An isoleucine on one of the target's helices lies at the heart of this site, with three side chains of the starting nanobody gathered against it. The target is an extradiol ring-cleavage dioxygenase LigAB LigA subunit domain-containing protein from Chloroflexota, possibly just one domain of it. Nothing here was measured in a lab: the structures are computed, and so is the verdict on every swap.

Target: MSHQALQAIIGMAIVDREFRQALLSSSEEAVAGFDLAPEEFQAVTAIKAETFEEFAGELHKWIVSTNGRGKRSPLVSPAKGLRYSFA

Starting nanobody: QVQLQESGGGLVQAGGSLRLSCAASGRTDRIIVIGWFRQAPGKEREFVATVIIRIGIEVYADFVKGRFTLSRDNAKNMVYLQMNSLKPEDTAVYYCGALAYDDDDSSGDEVLYWGQGTQVTVSS

In silico complex, binder last:
């Protein structure tokens, strides 16, 4: 519902090479079976990334931009990292 | 090649805490993602929490709901999972997993490595 489908997509992309490649090359087809809200679907399929790291980074930016709570600590040191939940 | 070794599992009462550790060795400079997955009896292995190393983004499964926290000690090549407010539903074998670039001529292929797992049992 909220962002559960996005979390599932990221988790699957980590463990499933074929899904990871499909997510980068033909995202609409790759995510068709996930219960994405219309705005989530548009965000995912609009991402143009050559690597999974880039894809995850762009998705993170979208989530933060649509979640006001993500603005509390927008700057991240390399030692700490950003902390967030897709819910 | 990457080797992963988990520790810190055990038996704990509901509401309790555990801290899992994962020691990474080998070509750790090639690791893209490292973190934790779990598998309960009769269920599929599921994502728990990971960090994308180069950009420092931590991603948590929805069921975590702020109860678990990732941390790293880069000098020791250690990744930790602090598990608080544990529930019986958290009972599972917890695996450290790492996605790393292949050791060959930089074709861009990735390989997924797993540790042996550590049992976490939460009693009510």
């Amino acid at each position: 519902m909220s962002h559960q489908a996005l979390q599932a997509i990221i988790g699957m992309a980590i463990v499933d090479r074929e899904f990871r490649q499909a997510l980068l090359s033909s995202s609409e087809e790759a995510v068709a079976g996930f219960d994405l809200a219309p705005e989530e679907f548009q965000a995912v399929t609009a991402i143009k990334a050559e690597t999974f790291e880039e894809f995850a980074g762009e998705l993170h930016k979208w989530i933060v931009s649509t979640n006001g709570r993500g603005k509390r600590s927008p700057l991240v040191s390399p030692a700490k990292g950003l902390r967030y939940s897709f819910a | 090649q990457v080797q992963l070794q988990e520790s810190g599992g055990g038996l704990v009462q509901a509401g309790g805490s555990l801290r899992l550790s994962c020691a990474a060795s080998g070509r750790t400079d090639r690791i893209i993602v490292i973190g934790w997955f779990r598998q309960a009896p009769g269920k599929e292995r599921e994502f728990v929490a990971t960090v994308i190393i180069r950009i420092g983004i931590e991603v948590y499964a929805d069921f975590v709901k702020g109860r678990f926290t990732l941390s790293r000690d880069n000098a020791k090549n250690m990744v930790y999972l602090q598990m608080n407010s544990l529930k019986p539903e958290d009972t599972a074998v917890y695996y450290c997993g790492a996605l790393a670039y292949d050791d060959d001529d930089s074709s861009g292929d990735e390989v997924l490595y797993w540790g042996q797992g550590t049992q976490v049992t939460v009693s009510s």

Residues are numbered sequentially along each chain, not by an antibody scheme. The isoleucine is target I14, and charged target residues such as R20 and E53 lie nearby. Each variant is built on and compared with the reference, the best design so far.

## Variant 1: CDR2 and CDR3

In E58→F + E110→Q, binder E58 only grazes target K80 beforehand, while E110 lies against target R20 and forms a salt bridge with it. The variant comes out level in the prediction and is not kept.

F58 rests on target R83 and makes a backbone hydrogen bond with Y84. Q110 still reaches R20 through a hydrogen bond, but the binder moves and its R54 loses a salt bridge to target E53. Gains and losses may cancel.

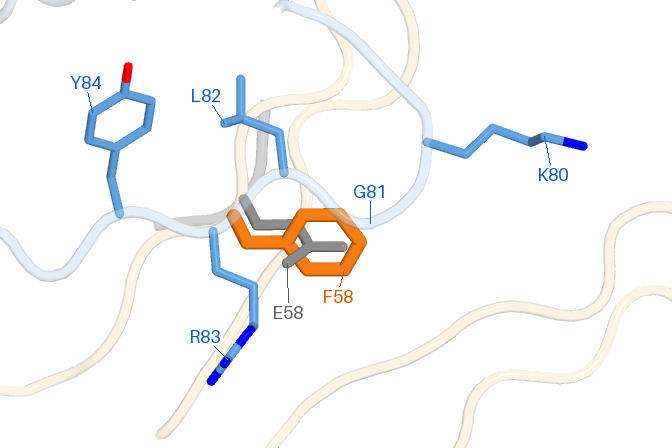
E58→F beside target K80, R83 and Y84, with the old side chain gray, the new one orange and target residues blue. Only one of the repeated predictions is pictured each time, with dashes for its possible hydrogen bonds; the text counts only contacts that most of the models share.

## Variant 2: position 112

L112→I alters a CDR3 leucine that sits against target V15. The prediction shows no real change, so leucine stays.

I112 only brushes target I14 and V15, while binder F47 picks up target Q7 as the nanobody resettles. A similarly sized aliphatic side chain seems acceptable here.

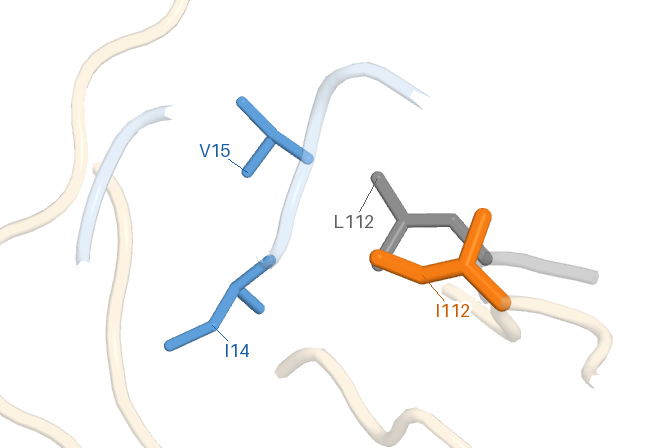
L112→I with target I14 and V15.

## Variant 3: position 101

Y101→F removes the hydroxyl from a CDR3 tyrosine that hydrogen-bonds to target E53. The result is a predicted tie, and the reference stands.

F101 has no lasting contact with the target, which suggests that the hydrogen bond contributes little. Exposed polar groups often do nearly as well with water.

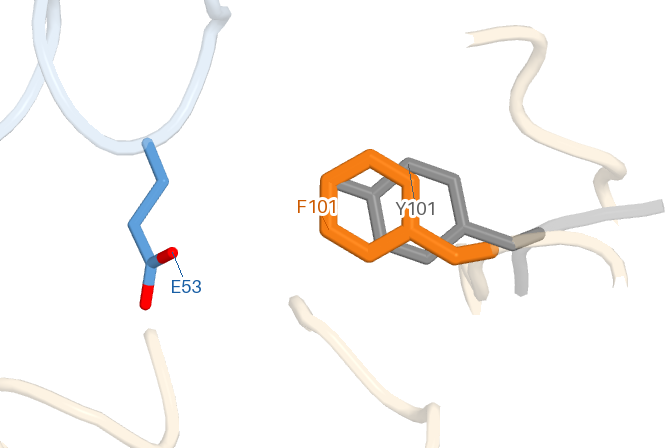
Y101→F with target E53.

## Variant 4: position 55

I55→L changes a CDR2 residue that only skims target E53 and G57. This variant comes out ahead in the prediction and becomes the reference.

With the binder repositioned, L55 lies against target E53. Leucine branches one carbon farther from the backbone than isoleucine, which probably lets it fit this helix more closely.

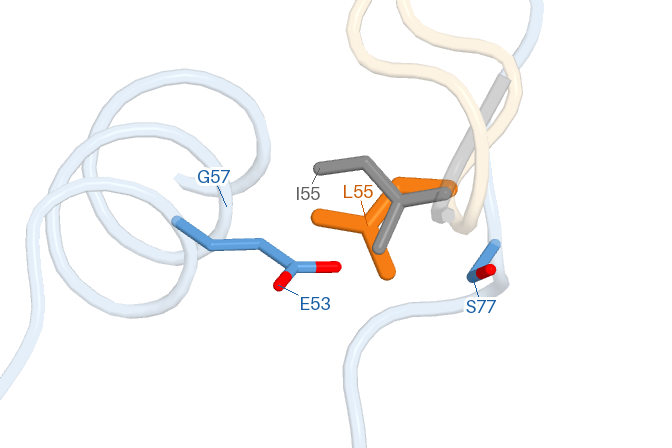
I55→L with target E53, G57 and S77.

## Variant 5: position 58

Binder E58, now in faint contact with target L75, is replaced in E58→L. The prediction leaves the two designs about even, and the swap is dropped.

L58 does no more than graze target L75 and Y84. Neither hydrophobic replacement has brought a gain, so this position appears peripheral.

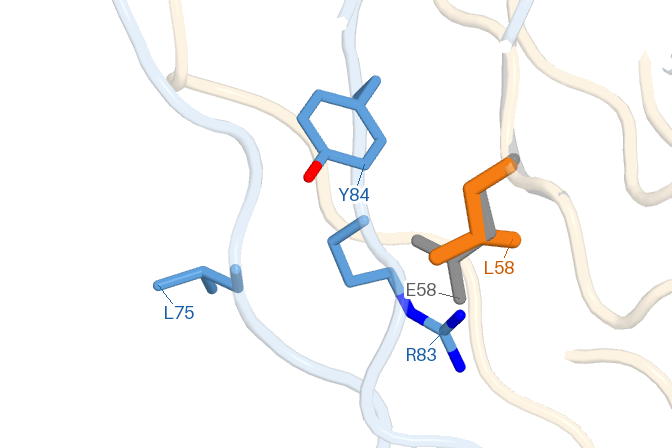
E58→L near target L75, R83 and Y84, with the old binder overlaid on the new pose.

## Variant 6: neighbors in CDR2

G56→E + I57→N replaces a glycine with no regular target contact and an isoleucine resting on target H60. The pair comes out behind in the prediction and is discarded.

E56 finds no partner, and N57 still meets H60. Binder Y101 regains its hydrogen bond to target E53, but V33 leaves target F52 and L55 leaves E53. Lost packing may be the cost, though either swap could be responsible.

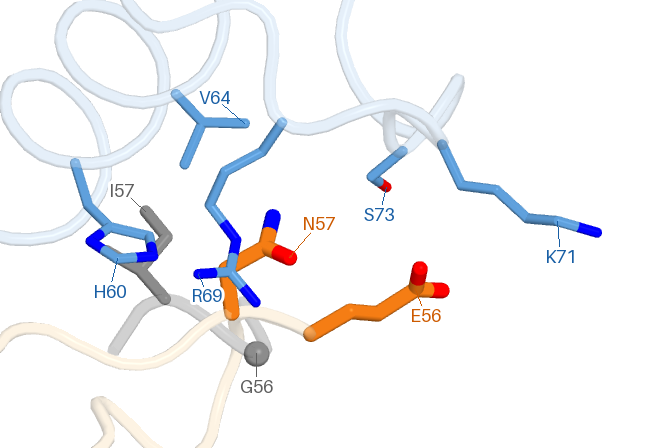
G56→E + I57→N near target H60, V64 and R69, with the old binder overlaid on the new pose.

## Variant 7: position 110

E110→P replaces the CDR3 glutamate that lies along target R20 and pairs with its charge. In the prediction, the variant falls behind the reference, which is retained.

P110 holds R20 only by a backbone hydrogen bond, and binder R54 and L55 both lose their packing against target E53. Proline has no polar side chain to offer arginine and also constrains the loop, and either could matter.

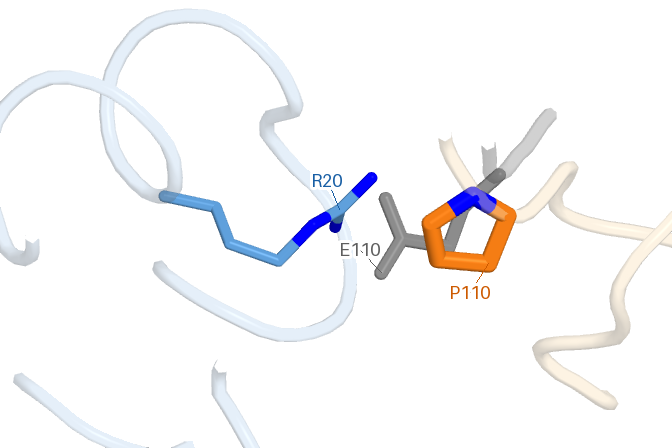
E110→P with target R20.

## Variant 8: position 112

L112→F puts an aromatic ring where the binder's leucine meets target V15. It comes out behind in the prediction, so L112 remains.

F112 contacts both target I14 and V15, but other contacts disappear: binder V33 with target F52, F37 with I14, and V59 with Q7. Since isoleucine is tolerated, the likely problem is bulk, with the ring nudging the binder out of place.

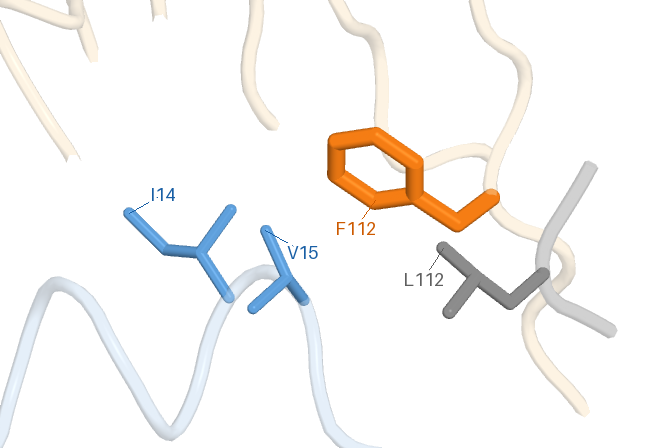
L112→F with target I14 and V15.

## Variant 9: position 110

E110→L exchanges the binder's salt-bridge partner for target R20 for a hydrophobic residue. The prediction puts this variant far behind, and it is not kept.

L110 lies against R20 and bonds to it through the backbone, while binder L55 loses target E53 and V59 loses Q7. Touching the arginine is apparently not enough. Glutamate and glutamine can hydrogen-bond to it with their side chains, whereas leucine and proline cannot.

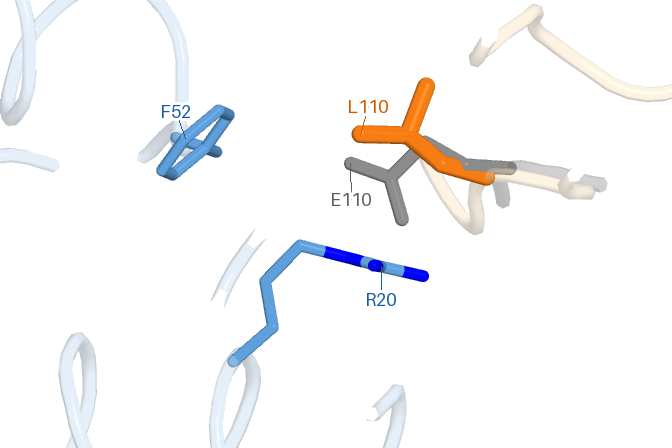
E110→L with target R20 and F52.

## Variant 10: two CDR2 positions

In R54→K + G56→N, the binder's arginine starts out against target E53 in a salt bridge, and the glycine has no settled contact. The variant comes out neither ahead nor behind in the prediction, leaving the reference unchanged.

K54 stays against E53 without the salt bridge, N56 finds no partner, and binder Y60 gains contact with target S85. As in variant 1, this salt bridge looks dispensable, although new contacts may compensate.

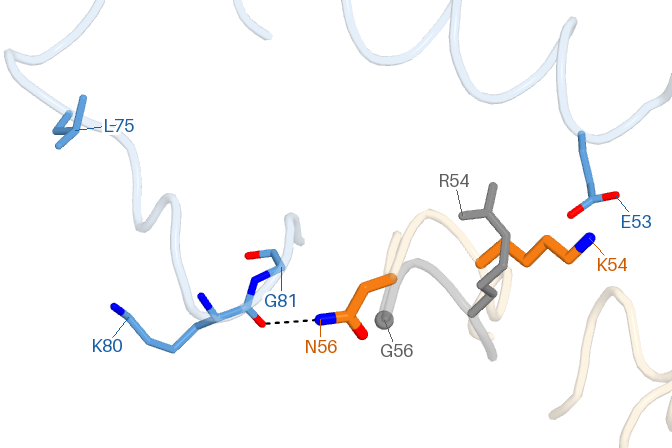
R54→K + G56→N with target E53, L75 and K80.

## Variant 11: two CDR3 positions

Y101→L + L112→I changes a tyrosine that now just grazes target T51 and E53, and the leucine against target V15. The predicted result is a draw, and neither swap is carried forward.

L101 makes no consistent contact, I112 lightly touches target I14 and V15, and binder V59 loses target Q7. This agrees with the tolerance both positions show when changed singly.

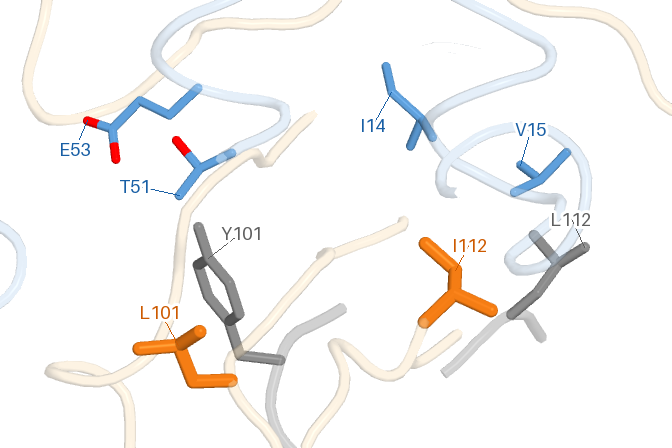
Y101→L + L112→I with target I14, V15, T51 and E53.

## Variant 12: CDR1 and CDR2

V33→A + I52→L alters a valine lying against target I14 and F52, and an isoleucine that skims target E53 and A56. Together they come out ahead in the prediction, giving a new reference.

A33 keeps I14, and L52 lightly touches target I10, F52 and A56. Binder L99 now reaches target I14 and F52, and Y101 hydrogen-bonds to E53, though R54 and L55 stop packing against that glutamate. The smaller alanine may make room for L99 on the hydrophobic patch, but neither swap is tested alone.

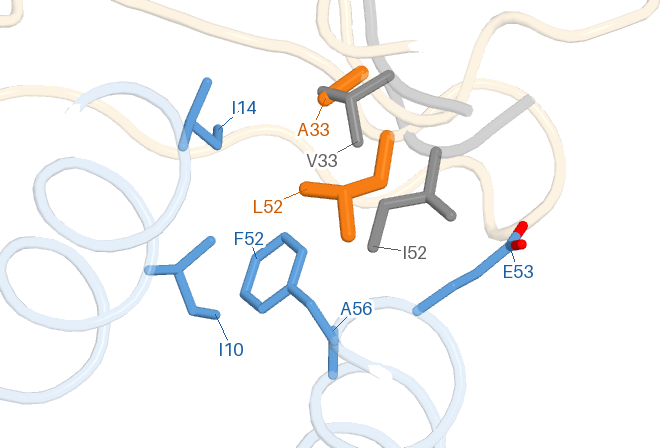
V33→A + I52→L with target I10, I14, F52, E53 and A56.

## Variant 13: two glycines

G56→D + G108→R gives side chains to two binder positions, in CDR2 and CDR3, that have no stable target contact. The prediction places the variant ahead, and both swaps enter the reference.

R108 forms salt bridges with target E50 and E54 and rests on T51, while D56 remains unpartnered. Binder L52 settles onto target F52, and the Y60 backbone hydrogen-bonds to target Q4. A long, positive side chain suits the pair of glutamates and is the likelier contributor, though D56 could help indirectly.

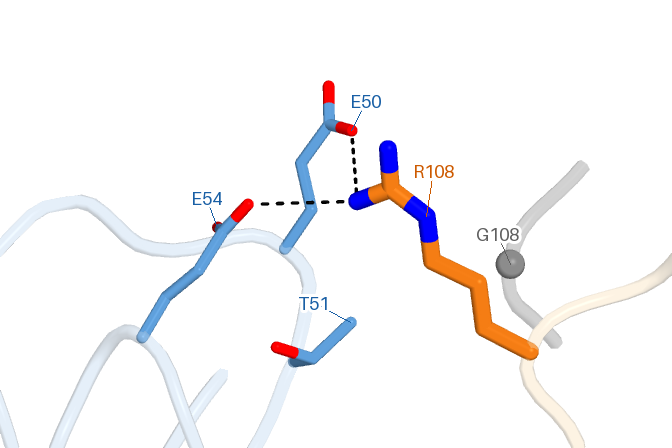
G108→R with target E50, T51 and E54.

## Variant 14: positions 52 and 56

L52→I + D56→L restores isoleucine where the binder's leucine meets target F52, and replaces the unpartnered aspartate. This combination comes out behind in the prediction and is set aside.

I52 only grazes target A56, and L56 gains no contact. Binder L55 loses target A56 and G57, and Y60 loses its bond to target Q4. Leucine may reach F52 better than isoleucine does, but an exposed hydrophobic residue at 56 could also be at fault.

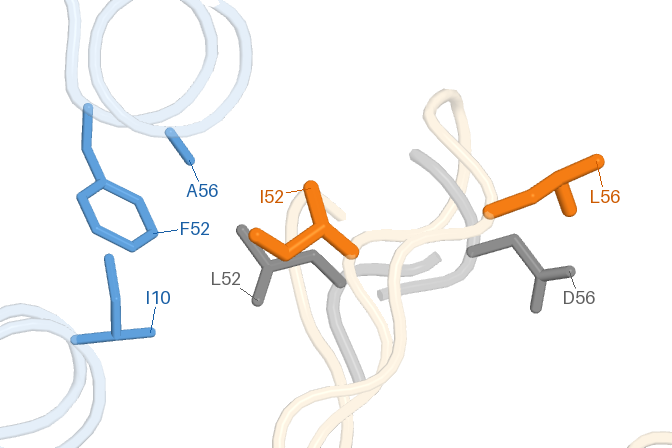
L52→I + D56→L with target I10, F52 and A56.

## Variant 15: position 110

E110→P is applied to the current reference, where the glutamate still forms its salt bridge with target R20. It lands far behind in the prediction, and E110 stays.

P110 again offers R20 just a backbone hydrogen bond. Binder D109 gains a salt bridge to target R17 and a hydrogen bond to Q21, but R54 and Y101 lose their bonds to target E53, and R108 loses target E54. E110 plausibly positions CDR3 so that these other contacts can form.

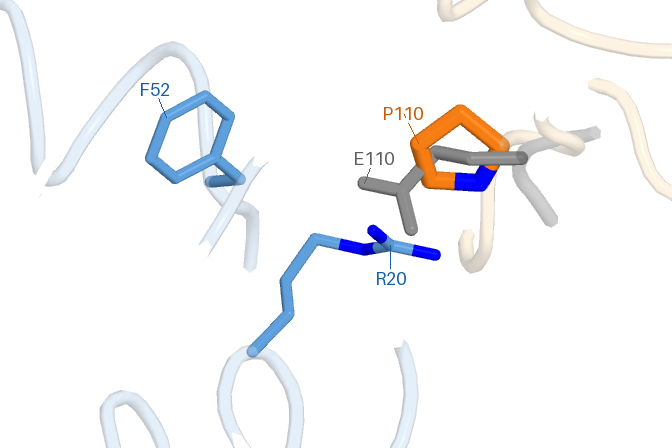
E110→P with target R20 and F52.

## Variant 16: positions 56 and 108

D56→Y + R108→L replaces the binder's unpartnered aspartate and the arginine that bridges target E50 and E54 while resting on T51. The variant comes out behind in the prediction, so the reference holds.

L108 keeps T51 but cannot form salt bridges, Y56 finds no partner, and binder Y60 loses its bond to target Q4. The missing charge is the likeliest cause, although the tyrosine's part cannot be separated.

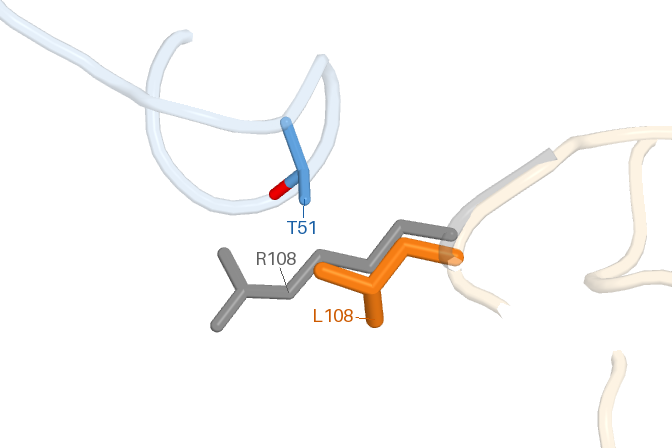
R108→L beside target T51, with the old binder overlaid on the new pose.

## The resulting design

The best design is variant 13, carrying V33→A + I52→L + I55→L + G56→D + G108→R. It comes out far ahead of the starting nanobody in the prediction, and its interface is modelled with confidence.

Final nanobody: QVQLQESGGGLVQAGGSLRLSCAASGRTDRIIAIGWFRQAPGKEREFVATVLIRLDIEVYADFVKGRFTLSRDNAKNMVYLQMNSLKPEDTAVYYCGALAYDDDDSSRDEVLYWGQGTQVTVSS

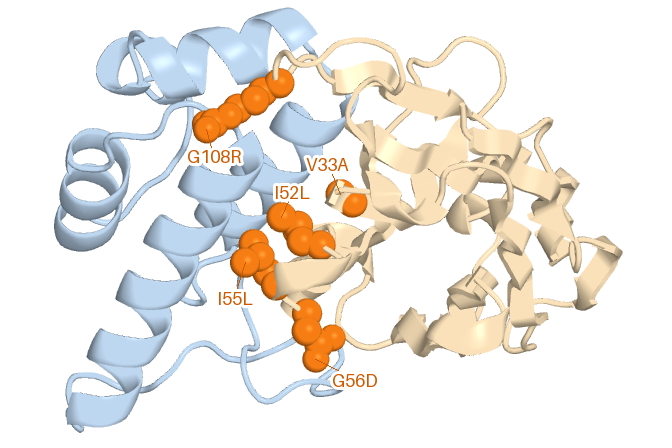
The final complex, with the target pale blue, the binder pale orange and side chains that differ from the start as orange spheres.

The predictions favor a closely fitted hydrophobic center. Binder A33, F37, T50, L99, L112 and W114 cover target I14 and V15, while binder L52 and L99 meet target F52, and L55 lies against target A56 and G57. Leucine is preferred to isoleucine at binder 55, and a small residue at 33 works together with leucine at 52. Position 112 accepts leucine or isoleucine, but phenylalanine is best avoided.

Around that center, the predictions favor complementary charges: glutamate at binder 110 for target R20, and arginine at 108 for target E50 and E54. Proline and leucine at 110 are the clearest things to avoid, while glutamine appears tolerable in the one pairing tried. Binder 54, 58 and 101 look more forgiving. Position 56 never makes a lasting contact, and no variant with a large hydrophobic residue there is favored.